Designing a minibinder against a DUF3284 protein

The target is a DUF3284 domain-containing protein from Mucilaginibacter, or possibly one domain of it: MATVDTLHSHQYQHFEDLQLSAKEIYTMLEDMVKEYQYPDVTFSRVNMKEGNILSASREYLVISRKRHNFYVCAAPFGKSFFISWYHMEDANTTANITAKIPLVGQSMAKGMESKTYFQLDSELMFTNSINMIIKMAIEKVKATHGFTRENAQ

The starting design is a helical minibinder of 74 residues: SELKKLLAYLMQNGKVRVEGDSIIFESEDGKIVVTLTADDLKKDLSFGAMIYDLLWFFGNFKAAELVNKIAEEN

In silico complex, binder last:
């Protein structure tokens, strides 16, 4: 396999003795992200399944901007439920192609492999915001279903 | 946690297999081996959920279903 995506983080929240609607969670997240009006944000759904067995599939909400992808899963586990999210970044194929050109590619590849200060700052704003929004949605779920810190303890 | 990081690393860069009611995580060179037994997975439902989530995300579906079955039975 030539391309390896980067896993920046994985976080999850477990809800004991509670069953939630994944569709409602995904809709809430989409609406909350849209409210912040970030440019170039897209939403998609990805199903991961074992062969052709539909009962063994899992649907992920994917929140994407440029090369950053947040895979969100809301799913049951036994009598409980969890919400998890993975911050992934697509591999930089342009830099990889340039680095394979012998004499010229090294100089160009270093420039293209290095993120500019403004690119890094913009990416951090987006990724930090998505992490914050997901955490806010989790707190909203806790409040709606009586899972305050006092009740959950 | 450090265990979560190790298991995620092994799922991405090693092998995962099921033996009986246990899940074996093994590095590519075989030098690192971690075993999660059914008892390990029963002790903490939140830990079980985390393992189930990671296993599924990285495509270890048989191991993930074992974890879920253990949770459903307990």

The site consists of strands bearing the target's His10, Tyr12, Phe77 and Tyr86, together with loops carrying its Met48 and Arg58. The binder meets it mainly through helices 3 and 4. All structures and changes in binding described here are computed, not measured.

The first variant puts glutamate in place of the binder's Trp56, in helix 3. When it comes to this change, predicted binding gets far worse. Tryptophan rests against the target's Ala56, Ser57, Arg58 and Tyr60, whereas the glutamate variant cannot be placed reliably. A negative charge might seem to suit Arg58, but it probably cannot replace a ring's packing surface.

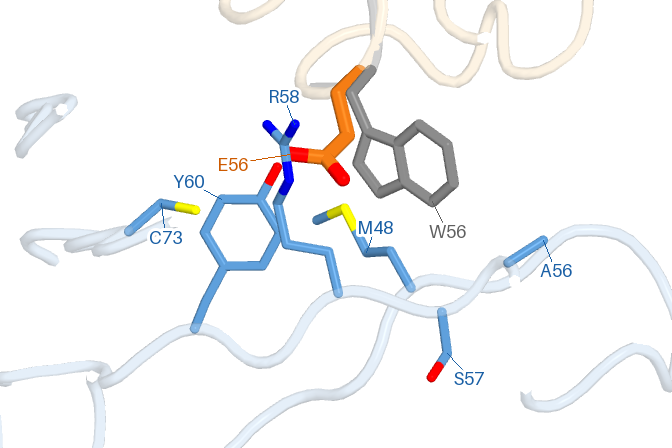
Glutamate (orange) in place of Trp56 (gray), laid onto the earlier pose, with the target's Arg58, Tyr60 and nearby residues in blue. In every panel, a dashed line is a polar contact in that particular model; the text counts only contacts that most of the models share.

Next come threonine in place of Leu45 and tyrosine in place of Trp56, both in helix 3. Per the model, binding moves upward, and this becomes the running best. Threonine keeps leucine's contacts with the target's His14 and Phe77, while tyrosine packs against Arg58 alone. The contacts do not explain the gain, and neither change can be credited separately.

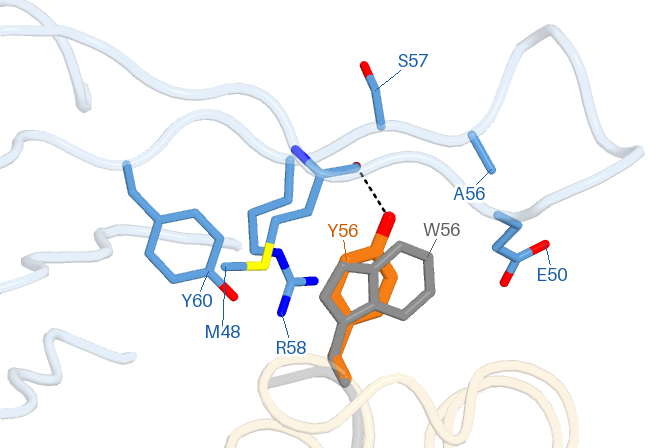
Tyrosine in place of Trp56, near the target's Ser57, Arg58 and Tyr60.

Now take phenylalanine in place of Met50 in helix 3, with threonine in place of Phe61 and glutamate in place of Asn68 in helix 4. Following these changes, the binder is predicted to bind more weakly, so they are dropped. Phe50 adds the target's His10 to the existing Tyr12 contact. However, Thr61 keeps the target's Glu50 but loses Lys49, and Glu68 gives up asparagine's hydrogen bond to the target's Gly78 backbone. The helix 4 losses may outweigh the added packing.

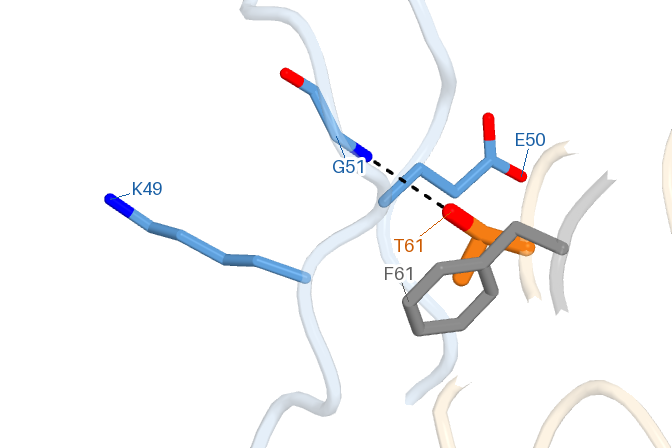
Threonine in place of Phe61, beside the target's Lys49 and Glu50.

Another variant has tryptophan in place of Met50. According to the prediction, it binds far worse than the running best. Flexible methionine lies against the target's Tyr12, but with tryptophan no dependable arrangement emerges. The rigid double ring may be too large here.

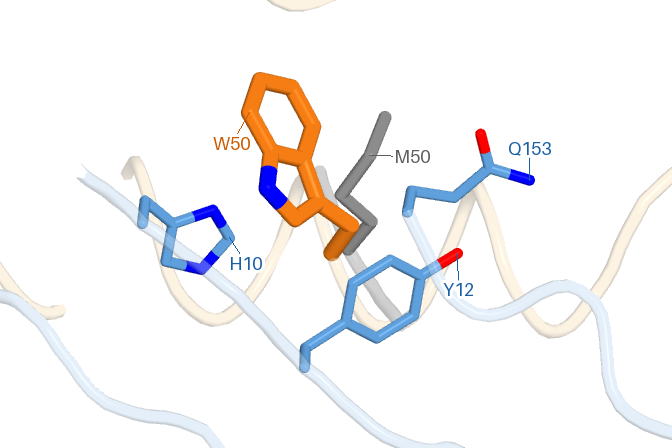
Tryptophan in place of Met50, laid onto the earlier pose near the target's His10 and Tyr12.

Taken on its own, isoleucine in place of Met50 appears to favor binding in the model, and it joins the running best. Isoleucine also packs against the target's Tyr12, which the binder's Ala49 now reaches too. A compact hydrophobic group may sit well on that ring. Yet Thr45 loses its packing and Ser46 a hydrogen bond to Tyr12, so the contacts give only a partial explanation.

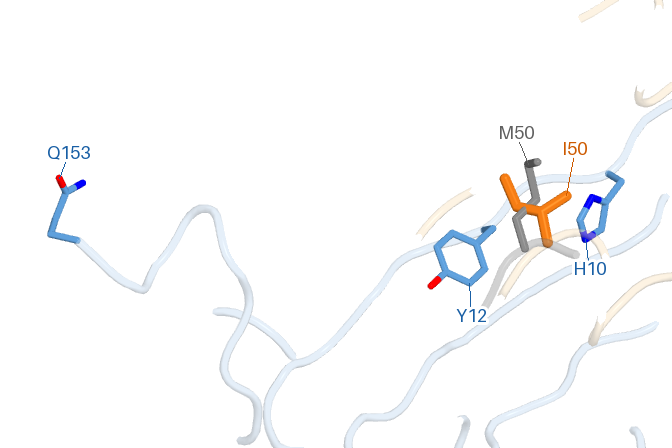
Isoleucine in place of Met50, near the target's His10 and Tyr12.

Consider arginine in place of Lys4 in helix 1, with methionine in place of Ala49 and leucine in place of Phe57 in helix 3. When it comes to this trio, predicted binding gets far worse, and none is kept. Arg4 fails to hold lysine's hydrogen bonds to the target's His10, while Met49 adds a contact with Phe82. Phe57 fills a pocket lined by the target's Met48, Tyr60, Tyr71, Tyr86 and Met88, where leucine reaches only Tyr86. Underfilling this pocket is a likely cost, though it is not isolated.

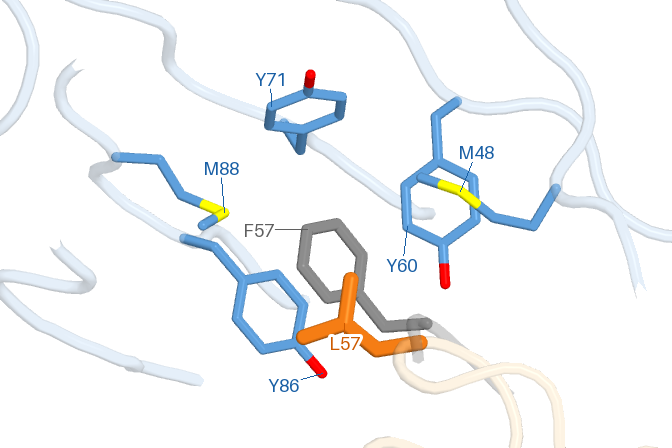
Leucine in place of Phe57, among the target's Met48, Tyr60, Tyr71, Tyr86 and Met88.

The next change is tryptophan in place of Tyr56, restoring the starting residue. Per the model, binding moves sharply downward. In the running best, tyrosine packs against the target's Arg58 and hydrogen-bonds to Ser55 and Ser57. With tryptophan, the binder has no trustworthy placement. The starting design accommodates tryptophan, so the preference for a smaller ring with a hydroxyl may depend on the changes made since.

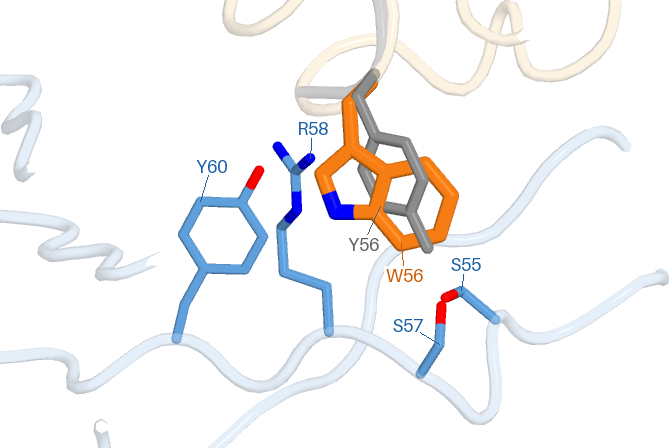
Tryptophan in place of Tyr56, laid onto the earlier pose near the target's Ser55, Ser57 and Arg58.

Following the introduction of arginine in place of Leu54, in helix 3, the binder is expected to bind much more weakly. Both side chains pack against the target's His10 and Tyr86. Arginine adds a hydrogen bond to His10, but the backbone bond to Tyr86 disappears, and the binder's Lys4 loses His10 entirely. The two positive side chains may compete for that histidine.

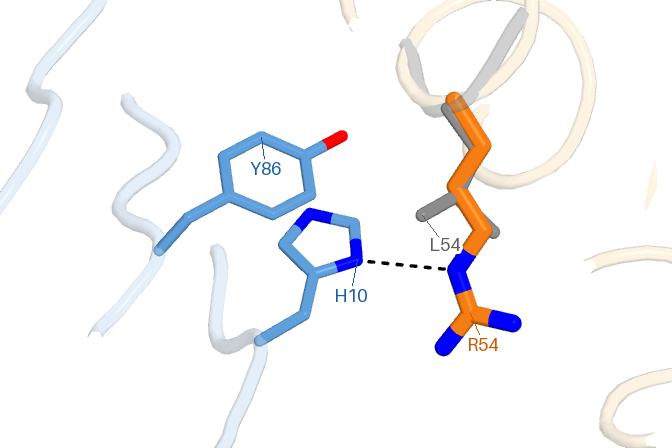
Arginine in place of Leu54, beside the target's His10 and Tyr86.

A related variant combines arginine in place of Leu54 with tyrosine in place of Phe61. According to the prediction, it binds far worse than the running best, which stays unchanged. Arg54 bonds to the target's His10 but leaves Tyr86, and Lys4 again lets go. Tyr61 retains the target's Lys49 and Glu50 but loses phenylalanine's contacts with Met48 and Ser55. Since arginine alone does badly, tyrosine's share is unclear.

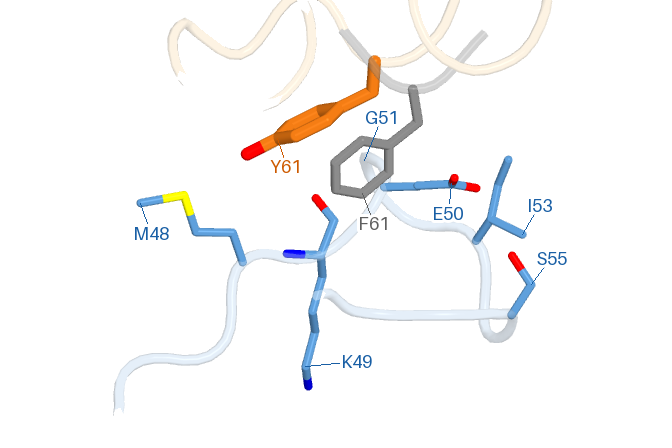
Tyrosine in place of Phe61, beside the target's Met48, Lys49 and Glu50.

Now come phenylalanine in place of Ile50, arginine in place of Leu54 and, in helix 4, aspartate in place of Glu72. Taken together, they appear to favor binding in the model, and all enter the running best. Phe50 spans the target's His10 and Tyr12, Arg54 hydrogen-bonds to His10, and the shorter Asp72 only grazes Gly78. The binder's Thr45 regains its packing, and Ser46 gains a backbone bond to Tyr12. Lys4 still loses His10, so that loss alone cannot explain the earlier arginine results. Phe50 and Arg54 may complement each other around the histidine, but no single change can claim the gain.

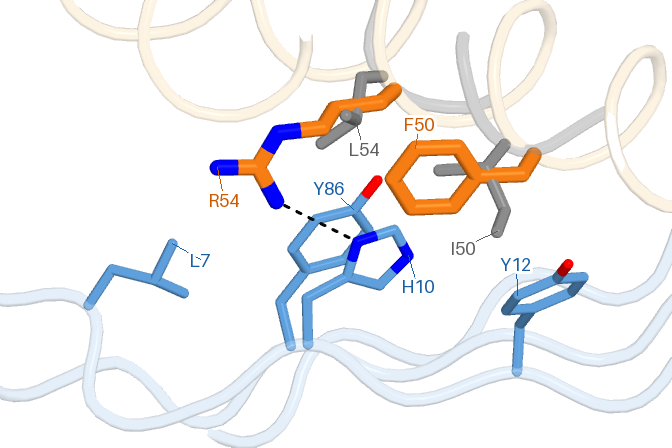
Phenylalanine in place of Ile50 and arginine in place of Leu54, near the target's His10, Tyr12 and Tyr86.

The next variant has asparagine in place of the binder's Gln12 in helix 1, histidine in place of Phe50 and asparagine in place of Asp72. When it comes to this set, predicted binding gets far worse, and it is discarded. Position 12 loses a faint contact with the target's Leu7, while position 72 still just brushes Gly78. His50 keeps the target's Tyr12 but not His10, and Ser46 loses a hydrogen bond to Tyr12. A more polar ring may suit this spot less than the hydrophobic methionine, isoleucine or phenylalanine.

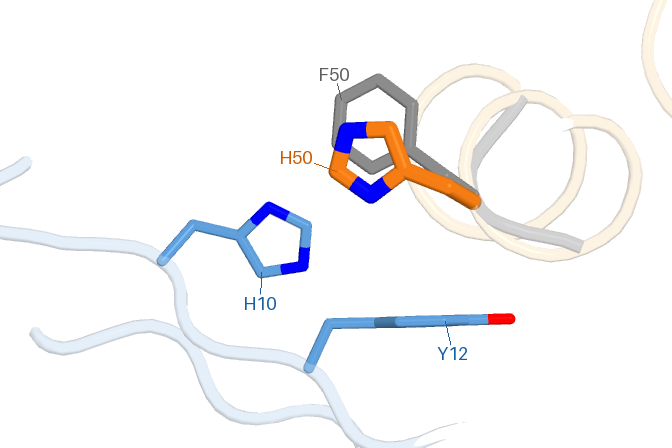
Histidine in place of Phe50, near the target's His10 and Tyr12.

Within helix 3, take valine in place of Ala49, tryptophan in place of Tyr52 and leucine in place of Phe57. Per the model, binding moves steeply downward, so none is retained. Beforehand, Ala49 meets the target's Phe77, Tyr52 packs against Arg58, Phe77 and Phe82, and Phe57 fills its pocket. Afterward the pose is uncertain. Crowding near Phe77 and a poorly filled pocket could both contribute.

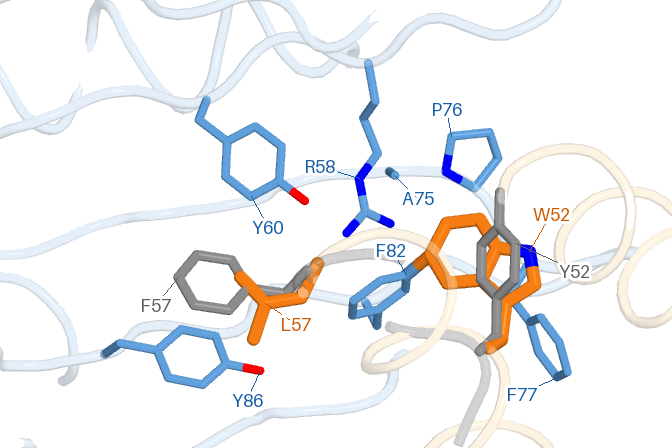
Tryptophan in place of Tyr52 and leucine in place of Phe57, near the target's Arg58, Phe77, Phe82 and Tyr86.

Following a change to isoleucine in place of Ala71, in helix 4, the binder is predicted to bind much more weakly. Both residues touch the target's Phe77, but the binder's Ser46 loses its backbone bond to the target's Tyr12. The extra bulk may shift the binder enough to disturb that distant contact.

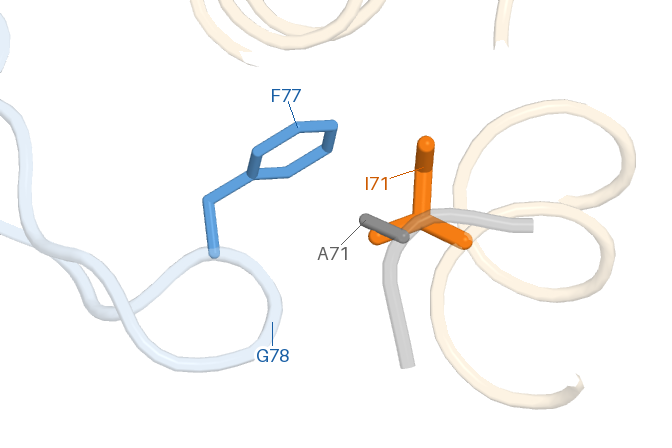
Isoleucine in place of Ala71, beside the target's Phe77 and Gly78.

Another variant carries glutamine in place of Arg54. According to the prediction, it binds about as well as the running best, which keeps arginine. Glutamine packs against the target's His10 without the hydrogen bond. Meanwhile the binder's Phe50 loses His10, and its Phe58 picks up the target's Tyr86. Neither arginine's charge nor its hydrogen bond seems essential.

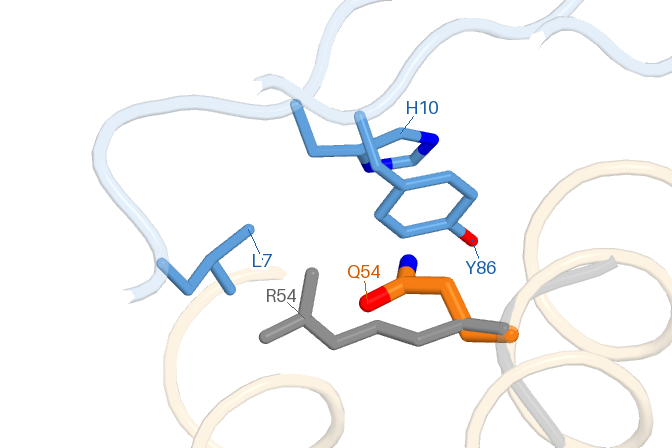
Glutamine in place of Arg54, near the target's His10 and Tyr86.

Next are arginine in place of the binder's Gln12, glutamine in place of Phe57 and glutamate in place of Asp72. Taken together, they appear to strongly disfavor binding in the model and are set aside. Gln12 and Asp72 only skim the target's Leu7 and Gly78, whereas Phe57 is surrounded by methionines and tyrosines. The variant has no convincing placement. A polar amide in that hydrophobic pocket is the likeliest cause, though it is not tested alone.

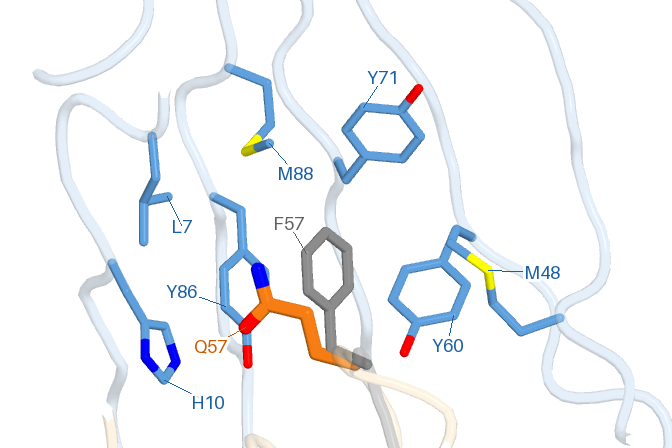
Glutamine in place of Phe57, laid onto the earlier pose among the target's Met48, Tyr60, Tyr71, Tyr86 and Met88.

When it comes to phenylalanine in place of Val67, in helix 4, predicted binding gets far worse. Valine packs against the target's Phe77, but the larger ring scarcely reaches it, and a new hydrogen bond from the binder's Tyr56 to the target's Ser55 does not compensate. The ring probably cannot fit where valine sits.

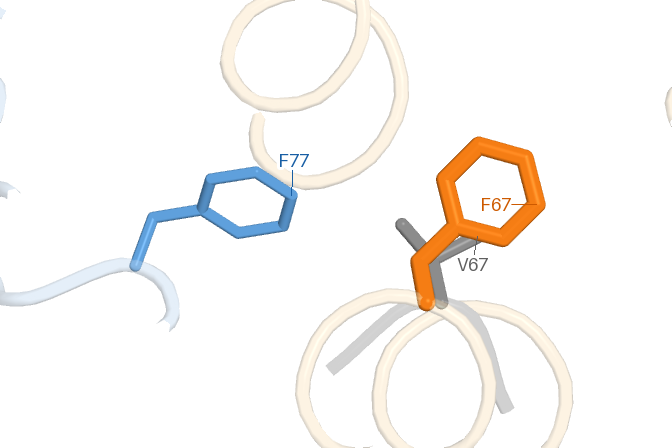
Phenylalanine in place of Val67, near the target's Phe77.

The best design overall carries Thr45, Phe50, Arg54, Tyr56 and Asp72. It has a confidently modelled interface and is predicted to bind far better than the starting design.

Its sequence is: SELKKLLAYLMQNGKVRVEGDSIIFESEDGKIVVTLTADDLKKDTSFGAFIYDRLYFFGNFKAAELVNKIADEN

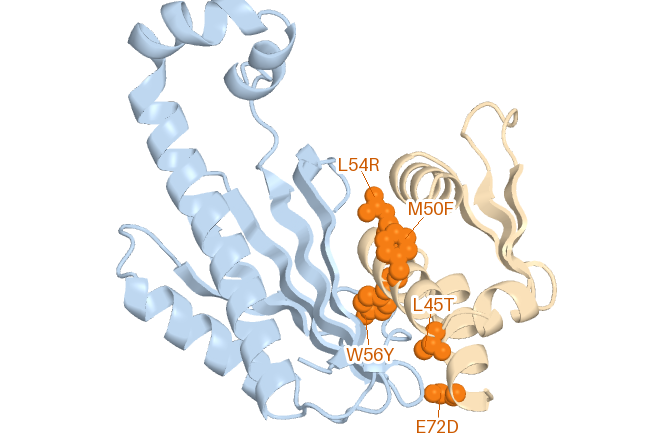
The final complex, with the target pale blue, the binder pale orange and side chains that differ from the start as orange spheres.

The predictions favor a binder anchored by helix 3. Phe57 fills the target's methionine and tyrosine pocket, and every variant replacing it fares far worse, though always alongside other changes. Position 56 favors tyrosine, which packs against the target's Arg58 and hydrogen-bonds to nearby backbone. Position 50 favors a hydrophobic side chain smaller than tryptophan against the target's Tyr12. With Phe50 and Asp72 present, position 54 accepts arginine or glutamine beside the target's His10, but arginine does badly in the Ile50 design.

The binder's Ser46, bonding to the target's Tyr12, and Asp53, bonding to the target's His10, Ser84 and Tyr86, are never varied, so their importance is inferred from contacts alone. The binder's Tyr52 and Phe61 supply further aromatic packing. Around the target's Phe77, the predictions favor keeping the small Ala49, Val67 and Ala71. They argue against added bulk there, against smaller or polar residues at 57, and against glutamate at 56.